Biochemist: The target is a NUDIX hydrolase, or possibly one domain of it, from an unclassified Caudoviricetes phage.

Its sequence is: MTKVAVAGVIVKDGRHVLLGKRIGGIIDGYYVLPGGKLEDEESLKECLIRETLEETHLELKNISTNIAYREPDIKGFRFLMIYFRADVVDADALVNSEPDKCEGWGWYDIHDLPSPCWDLDPIKQFYPSALIKKKAI

The starting antibody Fv is: VH: QVQLVQSGAEVKKPGASVKVSCKAFGYSFTDYKIHWVRQAPGQGLEWVGWIFPRKGLTRYAQKFQGRVTMTRDTSISTAYMELSRLRSDDTAVYYCARFPTVGKEYIASWGQGTMVTVSS VL: DIQMTQSPSSVSASVGDRVTIACQASQYVDDDLNWYQQRPGKAPQLLIYKGSSLKSGVPSRFSGSGSGTDFTLTINSLQPEDFATYYCQQNYDAKLTFGGGTKLEIK

The predicted pose of the binder on its target:
């Protein structure tokens, strides 16, 4: 059965996107957007709000009406990932509520995103100018 | 050291309510979920729910939805679980727990358990 | 909700035996799977976290493997102190669930 997950391209100052570095699993060390599995009897936007609150304590505003999506296959498990863009009410309220799954959340310039980024393609769908940080080596 | 200390055993009649406390020591209380898990005599572990103390956000197992309320008092680093309309099959040891998190030690800390006996 | 199915529900074994306990999730749980040991009258104690990582102080005869939905706890060279009940537990979902437990008894 395909599982539905919802994630948010959450932005402050029109410029910085919220990303956290994943701990564990096949995407260990990747920067990811906040999000999670859609539960029964909630809308996609309700899922985004609930997951963002649970993971970061952030409240959202101006949640987009359009979406981006991906259909990853993870070890034979199919997912439909649905992405909204949103603004944050108070960026300073940020808390890492799941330290066993995420090293911490940060605000990253969309023109200088950290690498590797799991959710780069959906970020680019909302912000075509988004760029991965060039390594200084 | 992380430590969770629970209130003492309770004996209740069917239809009553019980409120169990869990006082946390040795860490930042508001930064981690407190889970409640029960175990009936001779039975397995059953998750009841969690509370995140900072804003009081809660999630409950479907089985307990409508009968359980989890709260906290951040000024004394204490979480509470209240179970209402008690039945004899609510007889169990109730644990509070902080489950594994990332850090220098991957810590799962359990309270000592609170026996709740429901009998007529 | 994610259902966790443990097998077997009990096992009789002798000191020195190799014991394998299986845990299957009804849905994908990544590596967010913990194993606990519970001795009679005691609170559970963490053995393995994130599917395969040994908690500090746990003997190396314990090992965990698996990801996604299928997980295994293995005890190599069973010792007398290992006779207990073992539980798997997923914390992938916000609503946690435990397996039904596996009681390990001395033969």
């Amino acid at each position: 059965m395909t599982k539905v997950a919802v994630a948010g391209v959450i932005v402050k100052d029109g410029r910085h996107v919220l990303l956290g570095k994943r701990i564990g699993g096949i995407i260990d060390g990747y920067y990811v957007l906040p999000g999670g599995k859609l539960e029964d009897e909630e809308s996609l936007k309700e899922c985004l709000i609930r997951e963002t609150l649970e993971e970061t304590h952030l409240e959202l505003k101006n949640i987009s009406t359009n979406i981006a999506y991906r259909e990853p296959d993870i070890k034979g498990f199919r997912f439909l990932m649905i992405y909204f863009r949103a603004d944050v009410v108070d960026a300073d309220a940020l808390v890492n509520s799941e330290p066993d799954k995420c090293e911490g959340w940060g605000w990253y310039d969309i023109h200088d995103l950290p690498s590797p980024c799991w959710d780069l393609d959906p970020i680019k769908q909302f912000y075509p100018s988004a760029l991965i940080k060039k390594k200084a080596i | 050291q992380v430590q969770l200390v629970q209130s003492g055993a309770e004996v209740k009649k069917p239809g009553a309510s019980v409120k169990v406390s869990c006082k946390a020591f040795g860490y930042s209380f508001t930064d981690y979920k407190i889970h409640w898990v029960r175990q009936a005599p001779g039975q397995g572990l059953e998750w009841v729910g969690w509370i995140f103390p900072r804003k009081g956000l809660t999630r409950y197992a479907q089985k307990f939805q409508g009968r359980v309320t989890m709260t906290r008092d951040t000024s004394i680093s204490t979480a509470y679980m209240e179970l209402s309309r008690l039945r004899s099959d609510d007889t169990a040891v109730y644990y509070c727990a902080r489950f594994p998190t990332v850090g220098k030690e991957y810590i799962a800390s359990w309270g000592q358990g609170t026996m709740v006996t429901v009998s007529s | 909700d994610i259902q966790m199915t443990q097998s077997p529900s009990s096992v009789s074994a002798s000191v020195g035996d190799r014991v394998t306990i299986a845990c299957q999730a009804s849905q994908y749980v990544d590596d967010d799977l913990n194993w606990y040991q519970q001795r009679p009258g005691k609170a559970p104690q963490l053995l393995i976290y994130k599917g395969s990582s040994l908690k500090s102080g746990v003997p190396s005869r314990f090992s965990g493997s698996g990801s996604g939905t299928d997980f295994t706890l293995t005890i190599n060279s069973l010792q007398p102190e290992d006779f207990a009940t073992y539980y798997c537990q997923q914390n992938y979902d916000a609503k946690l669930t435990f397996g039904g437990g596996t009681k390990l008894e001395i033969k």

What site are we looking at?

Structural biologist: It spans the target's acidic helix bearing Glu51, Glu54 and Glu55, neighboring His57, loops around Gly25 and Asp100, and a hydrophobic patch of Ile74, Phe77 and Phe79. Every binding verdict, like every structure, comes from computation rather than measurement. Binder residues are marked HC for heavy chain or LC for light chain, and unmarked residues are the target's. Numbering is sequential along each chain.

Biochemist: What happens with HC p.Phe52Leu and LC p.Ala94Lys?

Structural biologist: That candidate underperforms the start in silico. Originally, HC Phe52 rests against His57 and Ser97, while LC Ala94 only grazes Glu54. No reliable pose emerges for the variant, so contacts cannot explain the decline.

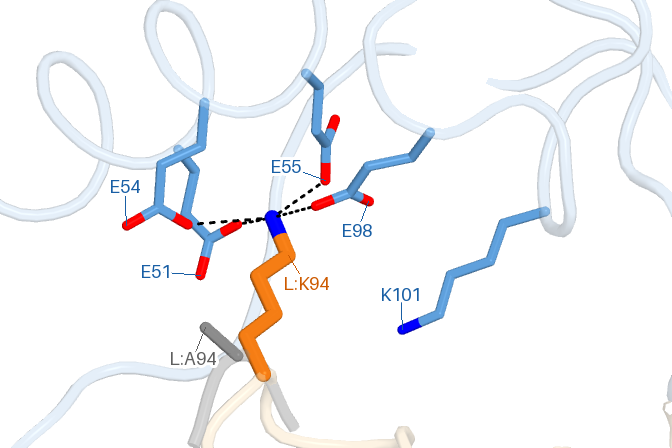
LC p.Ala94Lys near target Glu51, Glu54 and Glu55, with the old side chain gray, the new one orange and target residues blue. These views use one predicted model apiece and draw its polar contacts as dashes; only those that persist from model to model count as bonds in the text.

Biochemist: And HC p.Lys33Pro, p.Leu57Asp and p.Thr101Val?

Structural biologist: Binding is predicted to be far weaker. In the start, HC Lys33 pairs with Glu98, HC Leu57 lies against Leu53 and Glu54, and HC Thr101 meets Pro99. The new pose is uncertain, but an aspartate beside Glu54 could replace packing with repulsion.

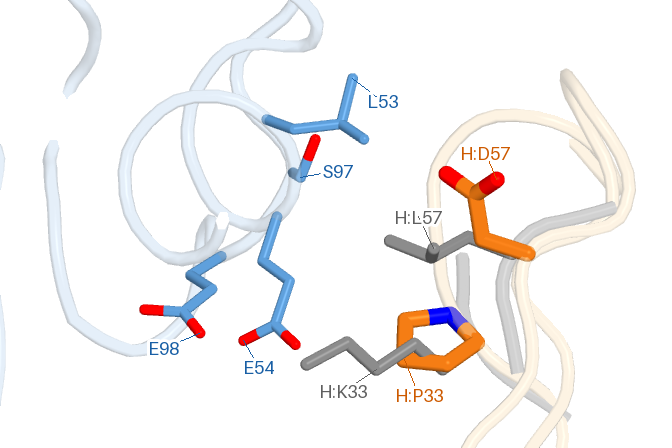
HC p.Leu57Asp and p.Lys33Pro, overlaid on the earlier pose, with target Leu53, Glu54 and Glu98.

Biochemist: How about HC p.Pro100Glu and p.Thr101Val, with LC p.Tyr28Phe and p.Asn91Lys?

Structural biologist: This outperforms the start in silico and becomes the best design so far. LC Lys91 turns a hydrogen bond with Asp100 into a salt bridge, keeping its backbone bond to Lys101. HC Val101 retains Pro99 and adds Asp100, although HC Val102 loses Ile23 and Asp100. LC Phe28 covers the same hydrophobic patch as the tyrosine, and HC Glu100 has no stable partner. The new charge pair plausibly helps, but no change is isolated.

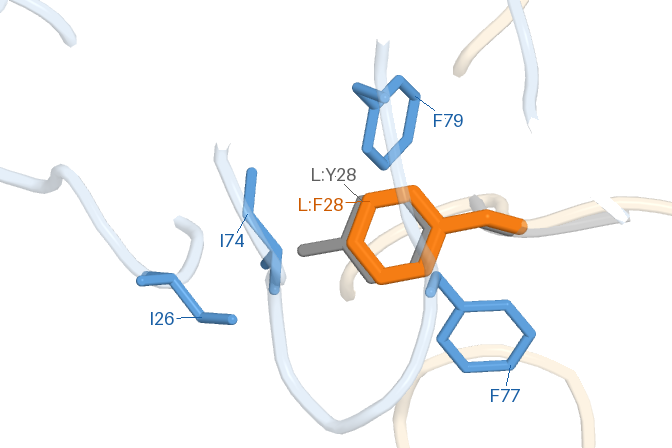
LC p.Tyr28Phe beside target Ile26, Ile74, Phe77 and Phe79.

Biochemist: From there, what about HC p.Lys55Tyr and p.Leu57Asn, with LC p.Phe28Tyr and p.Ala94Lys?

Structural biologist: The set is computed to be strongly unfavorable. Beforehand, HC Lys55 hydrogen-bonds to the His57 backbone, HC Leu57 touches Leu53, LC Phe28 covers the hydrophobic patch and LC Ala94 skims Glu54. Putting a polar group against Leu53 may hurt, though there is no dependable pose to check.

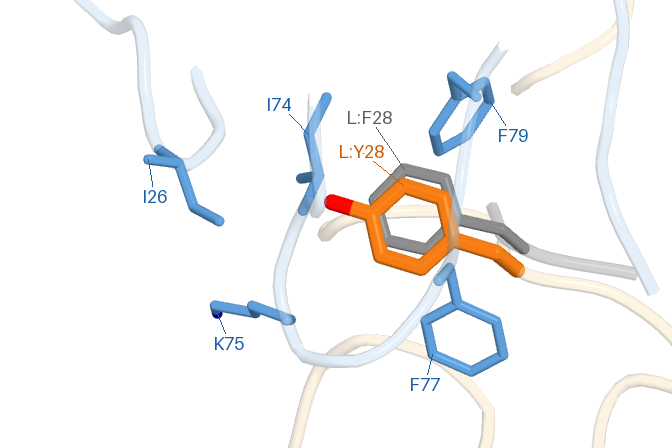
LC p.Phe28Tyr with target Ile74, Lys75, Phe77 and Phe79.

Biochemist: What do LC p.Phe28Tyr and p.Lys91Asn do?

Structural biologist: They are predicted to weaken binding. LC Tyr28 keeps Phe77 but loses Ile74 and Phe79, and LC Asn91 offers Asp100 a hydrogen bond in place of the salt bridge. So at least one of LC Phe28 and LC Lys91 appears to contribute, and both stay.

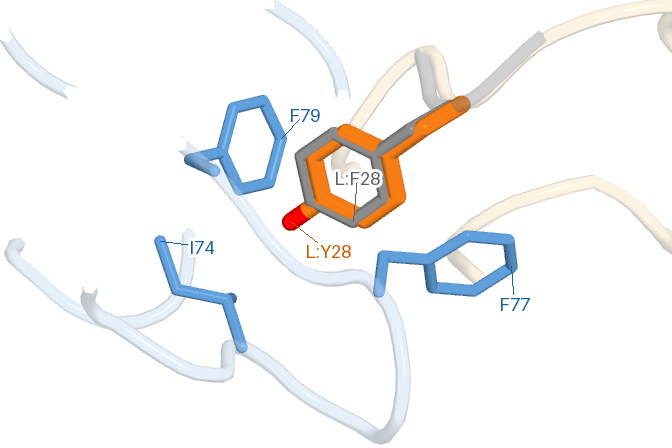
LC p.Phe28Tyr beside target Ile74, Phe77 and Phe79.

Biochemist: And HC p.Arg54Lys with LC p.Ala94Lys?

Structural biologist: That candidate is predicted to bind more tightly, and both changes carry forward. Where alanine hardly reaches Glu54, LC Lys94 forms salt bridges with Glu51 and Glu55 and lies along Glu54 and Glu98. HC Lys54 keeps the arginine's contacts with His57 and Val95, while LC Asp32 switches from Arg22 to Lys101. A long cation suits this acidic cluster, but the same lysine appears in two earlier underperformers, so any benefit seems to depend on the accompanying changes.

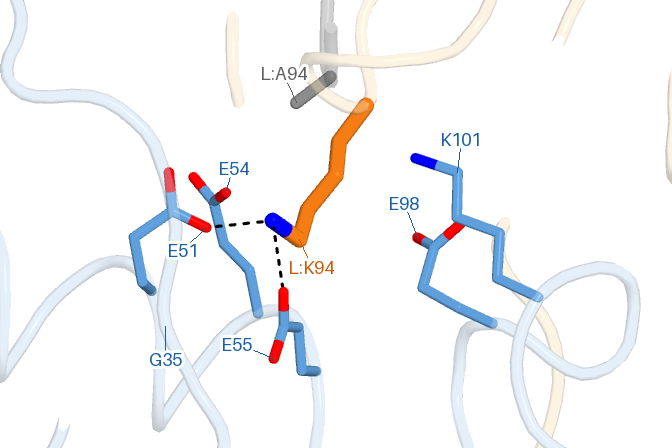
LC p.Ala94Lys among target Glu51, Glu54, Glu55 and Glu98.

Biochemist: What comes of HC p.Phe52Ser and p.Val101Leu?

Structural biologist: In silico, they underperform the best design so far. HC Ser52 hydrogen-bonds to His57, replacing a ring that touches His57, Val95 and Ser97. HC Leu101 keeps Asp100 and exchanges Pro99 for Ile23. Perhaps one hydrogen bond cannot repay the lost packing.

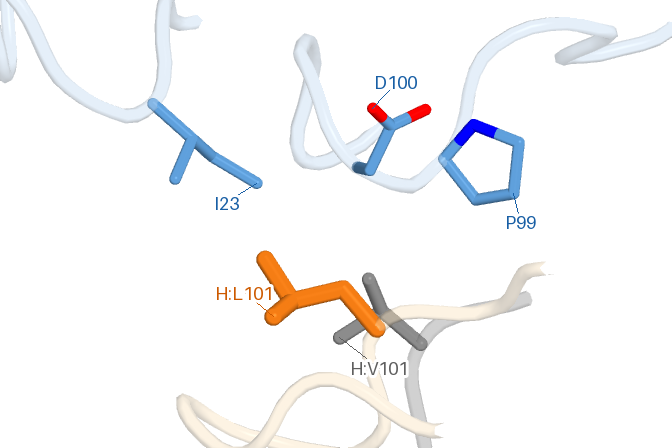
HC p.Val101Leu near target Ile23, Pro99 and Asp100.

Biochemist: How do HC p.Phe99Tyr, LC p.Tyr92Val and LC p.Lys94Gly fare?

Structural biologist: Predicted binding is much weaker, with no trustworthy pose. HC Phe99 has no steady contact beforehand, and LC Tyr92 bonds to Lys101 through its backbone. Glycine cannot supply the salt bridges of LC Lys94, which makes that change a likely contributor.

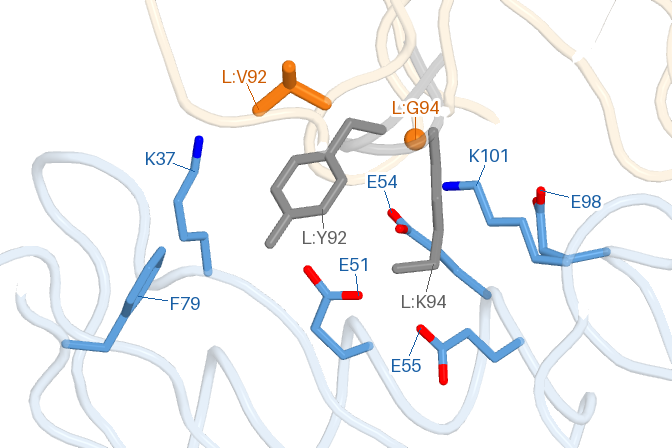
LC p.Lys94Gly and p.Tyr92Val, overlaid on the earlier pose, with target Glu51, Glu55 and Lys101.

Biochemist: What about HC p.Lys54Arg and p.Lys55Tyr with LC p.Asp30Glu?

Structural biologist: Together they are computed to be very unfavorable. In the best design so far, both HC lysines touch His57, and HC Lys55 pairs with Glu59. LC Asp30 pairs with Arg22, touches Gly25 and bonds to the Ile26 backbone. A longer glutamate might fit that loop poorly, but the variant's placement is unresolved.

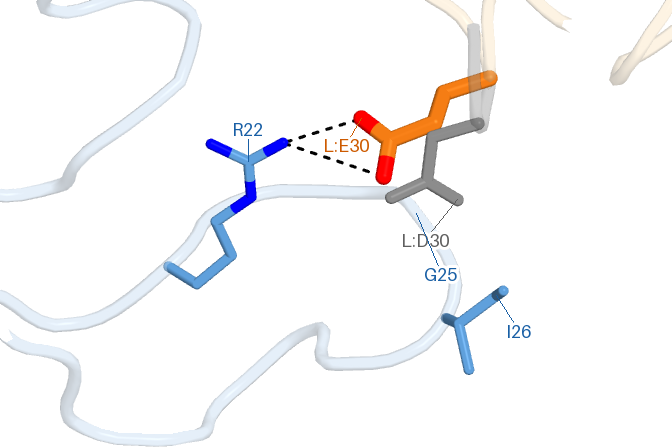
LC p.Asp30Glu beside target Arg22, Gly25 and Ile26.

Biochemist: And HC p.Tyr32Met and p.Trp50Tyr with LC p.Asp30Trp?

Structural biologist: This candidate is predicted to bind more weakly. LC Trp30 leans on Gly25 and Ile26 but gives up the aspartate's salt bridge and hydrogen bond. That may outweigh the gains: HC Met32 sits more fully against Pro99, and HC Tyr50 adds a hydrogen bond to the existing Glu54 contact.

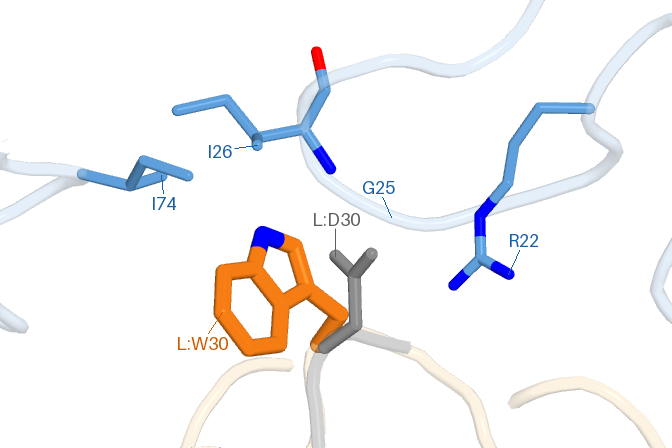
LC p.Asp30Trp near target Arg22, Gly25, Ile26 and Ile74.

Biochemist: What if LC p.Asp30Trp comes with HC p.Phe52Tyr and p.Leu57Glu?

Structural biologist: It underperforms by a wide margin in silico, without a convincing pose. Besides removing the LC Asp30 carboxylate, it adds a hydroxyl to the ring against His57 and puts an acid where HC Leu57 meets Leu53 and Glu54. Polarity at HC position 57 is again a suspect.

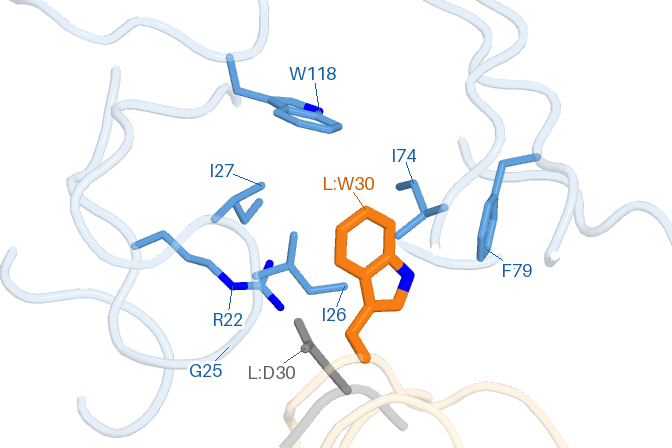
LC p.Asp30Trp with target Arg22, Ile26, Phe79 and Trp118.

Biochemist: How about HC p.Asp31Asn and p.Lys33Ala with LC p.Asp31Gln?

Structural biologist: These are computed to be favorable, and all are kept. The contacts do not explain why. HC Ala33 loses the Glu98 salt bridge, and LC Gln31 still touches Gly25 but loses Gly24 and the hydrogen bond to the Gly25 backbone. HC Asn31 merely brushes Asn96 instead of Val95.

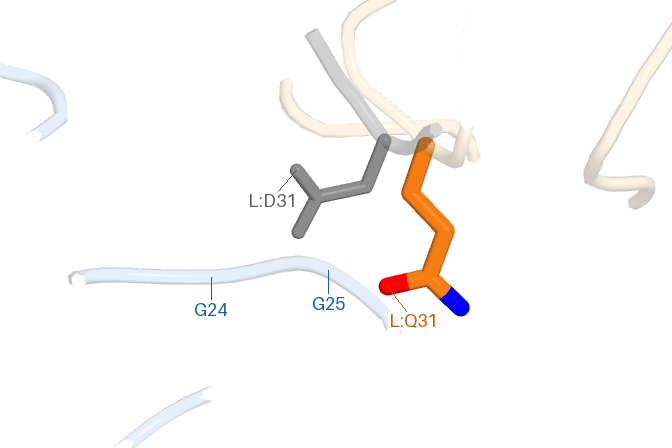
LC p.Asp31Gln beside target Gly24 and Gly25.

Biochemist: What follows from HC p.Val101Thr and LC p.Lys91Asn?

Structural biologist: Far weaker binding is predicted, and no pose is reliable. Both original residues engage Asp100, HC Val101 by packing and LC Lys91 by a salt bridge. Both candidates that restore LC Asn91 decline, suggesting the charge matters, though neither changes it alone.

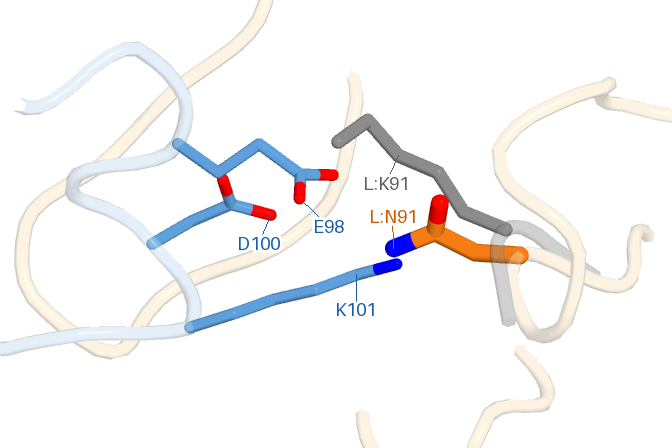
LC p.Lys91Asn, overlaid on the earlier pose, with target Glu98, Asp100 and Lys101.

Biochemist: And HC p.Tyr32Ala with HC p.Phe52Leu?

Structural biologist: This candidate outperforms the best design so far in silico and replaces it. HC Ala32 still touches Pro99. HC Leu52 keeps His57 and trades Val95 and Ser97 for Glu54. Elsewhere, HC Lys54 regains His57, HC Phe99 meets Asp100 and HC Glu100 meets Pro99. Smaller side chains may let the heavy-chain loops settle closer, although HC Leu52 also appears in the first candidate, so context probably matters.

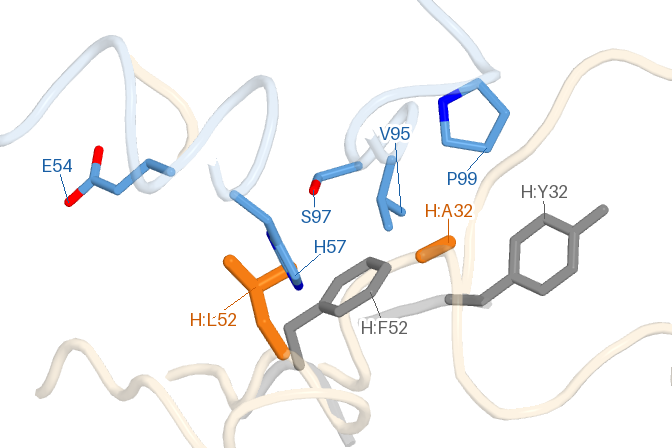
HC p.Phe52Leu and p.Tyr32Ala near target Glu54, His57 and Pro99.

Biochemist: What about HC p.Lys55Pro and p.Val101Glu, with LC p.Phe28Met and p.Lys94Phe?

Structural biologist: The computed effect is sharply unfavorable. The set removes the charges pairing HC Lys55 with Glu59 and LC Lys94 with the acidic helix, takes the LC Phe28 ring off the hydrophobic patch, and puts an acid where HC Val101 touches Asp100. Any could hurt, and there is no credible pose to distinguish them.

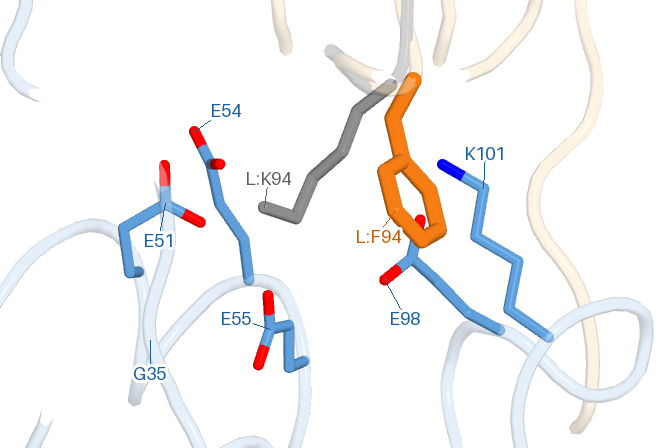
LC p.Lys94Phe, overlaid on the earlier pose, among target Glu51, Glu54, Glu55 and Glu98.

Biochemist: How do HC p.Leu52Ser, p.Lys55Thr and p.Arg59Ser fare with LC p.Asp32Glu?

Structural biologist: They underperform heavily in silico. HC Ser52 loses its hold on Glu54 and His57, and HC Ser59 forfeits salt bridges to Glu39 and Glu54. HC Thr55 keeps only packing against His57, while LC Glu32 touches Lys101 without the former salt bridge. The combined loss of packing and charge pairing is a plausible cause.

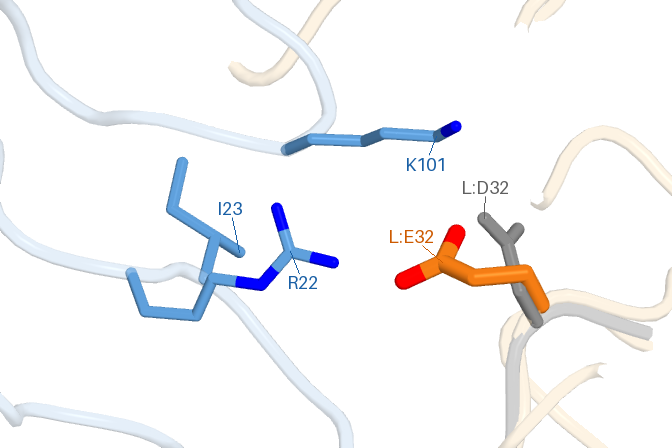
LC p.Asp32Glu near target Arg22, Ile23 and Lys101.

Biochemist: And HC p.Asn31Asp with HC p.Lys55Tyr?

Structural biologist: Predicted binding is essentially unchanged, so neither is adopted. HC Asp31 loosens the contact with Val95. HC Tyr55 stays against His57 but loses the hydrogen bond to its backbone and the Glu59 salt bridge, suggesting those bonds are dispensable here.

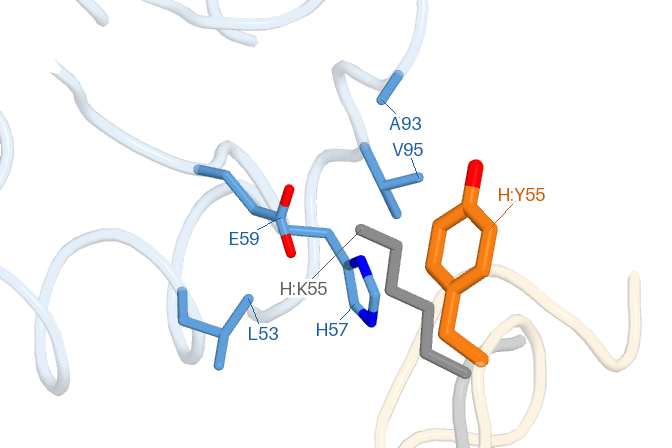
HC p.Lys55Tyr beside target His57, Glu59 and Val95.

Biochemist: Which design is best overall?

Structural biologist: The one combining HC p.Asp31Asn, p.Tyr32Ala, p.Lys33Ala, p.Phe52Leu, p.Arg54Lys, p.Pro100Glu and p.Thr101Val with LC p.Tyr28Phe, p.Asp31Gln, p.Asn91Lys and p.Ala94Lys. It is predicted to bind far more tightly than the start, with a confidently modelled interface.

Its sequence is: VH: QVQLVQSGAEVKKPGASVKVSCKAFGYSFTNAAIHWVRQAPGQGLEWVGWILPKKGLTRYAQKFQGRVTMTRDTSISTAYMELSRLRSDDTAVYYCARFEVVGKEYIASWGQGTMVTVSS VL: DIQMTQSPSSVSASVGDRVTIACQASQFVDQDLNWYQQRPGKAPQLLIYKGSSLKSGVPSRFSGSGSGTDFTLTINSLQPEDFATYYCQQKYDKKLTFGGGTKLEIK

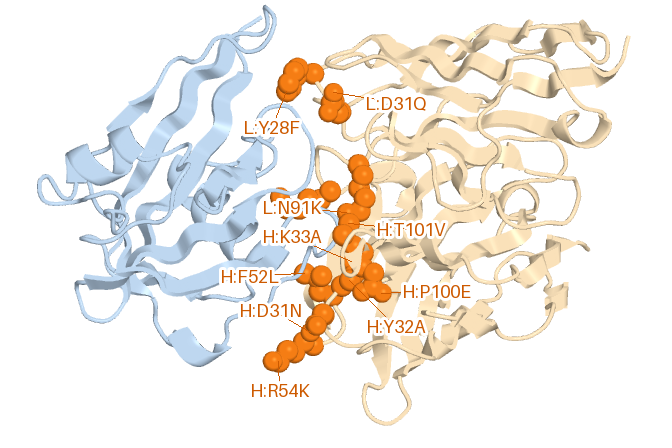
The final complex, with the target pale blue, the binder pale orange and side chains differing from the start as orange spheres.

Biochemist: So what does this target want from a binder?

Structural biologist: The predictions favor long, positive side chains facing its acids: LC Lys94 at Glu51 and Glu55, LC Lys91 at Asp100, and HC Arg59 at Glu39 and Glu54. They also favor nonpolar packing, with LC Phe28 on the hydrophobic patch, HC Leu57 on Leu53, HC Trp50 and HC Leu52 around Glu54, and HC Val101 between Ile23 and Asp100. Short acids seem to suit LC position 30, by the Ile26 backbone, and LC position 32, by Lys101. Not every salt bridge is needed, since HC position 33 accepts alanine and HC position 55 tolerates tyrosine.

The predictions disfavor candidates with polar residues at HC position 57, serine at HC position 52, larger residues at LC position 30, or loss of the lysines at LC positions 91 and 94. Because the changes always come in groups, each of these preferences remains an inference.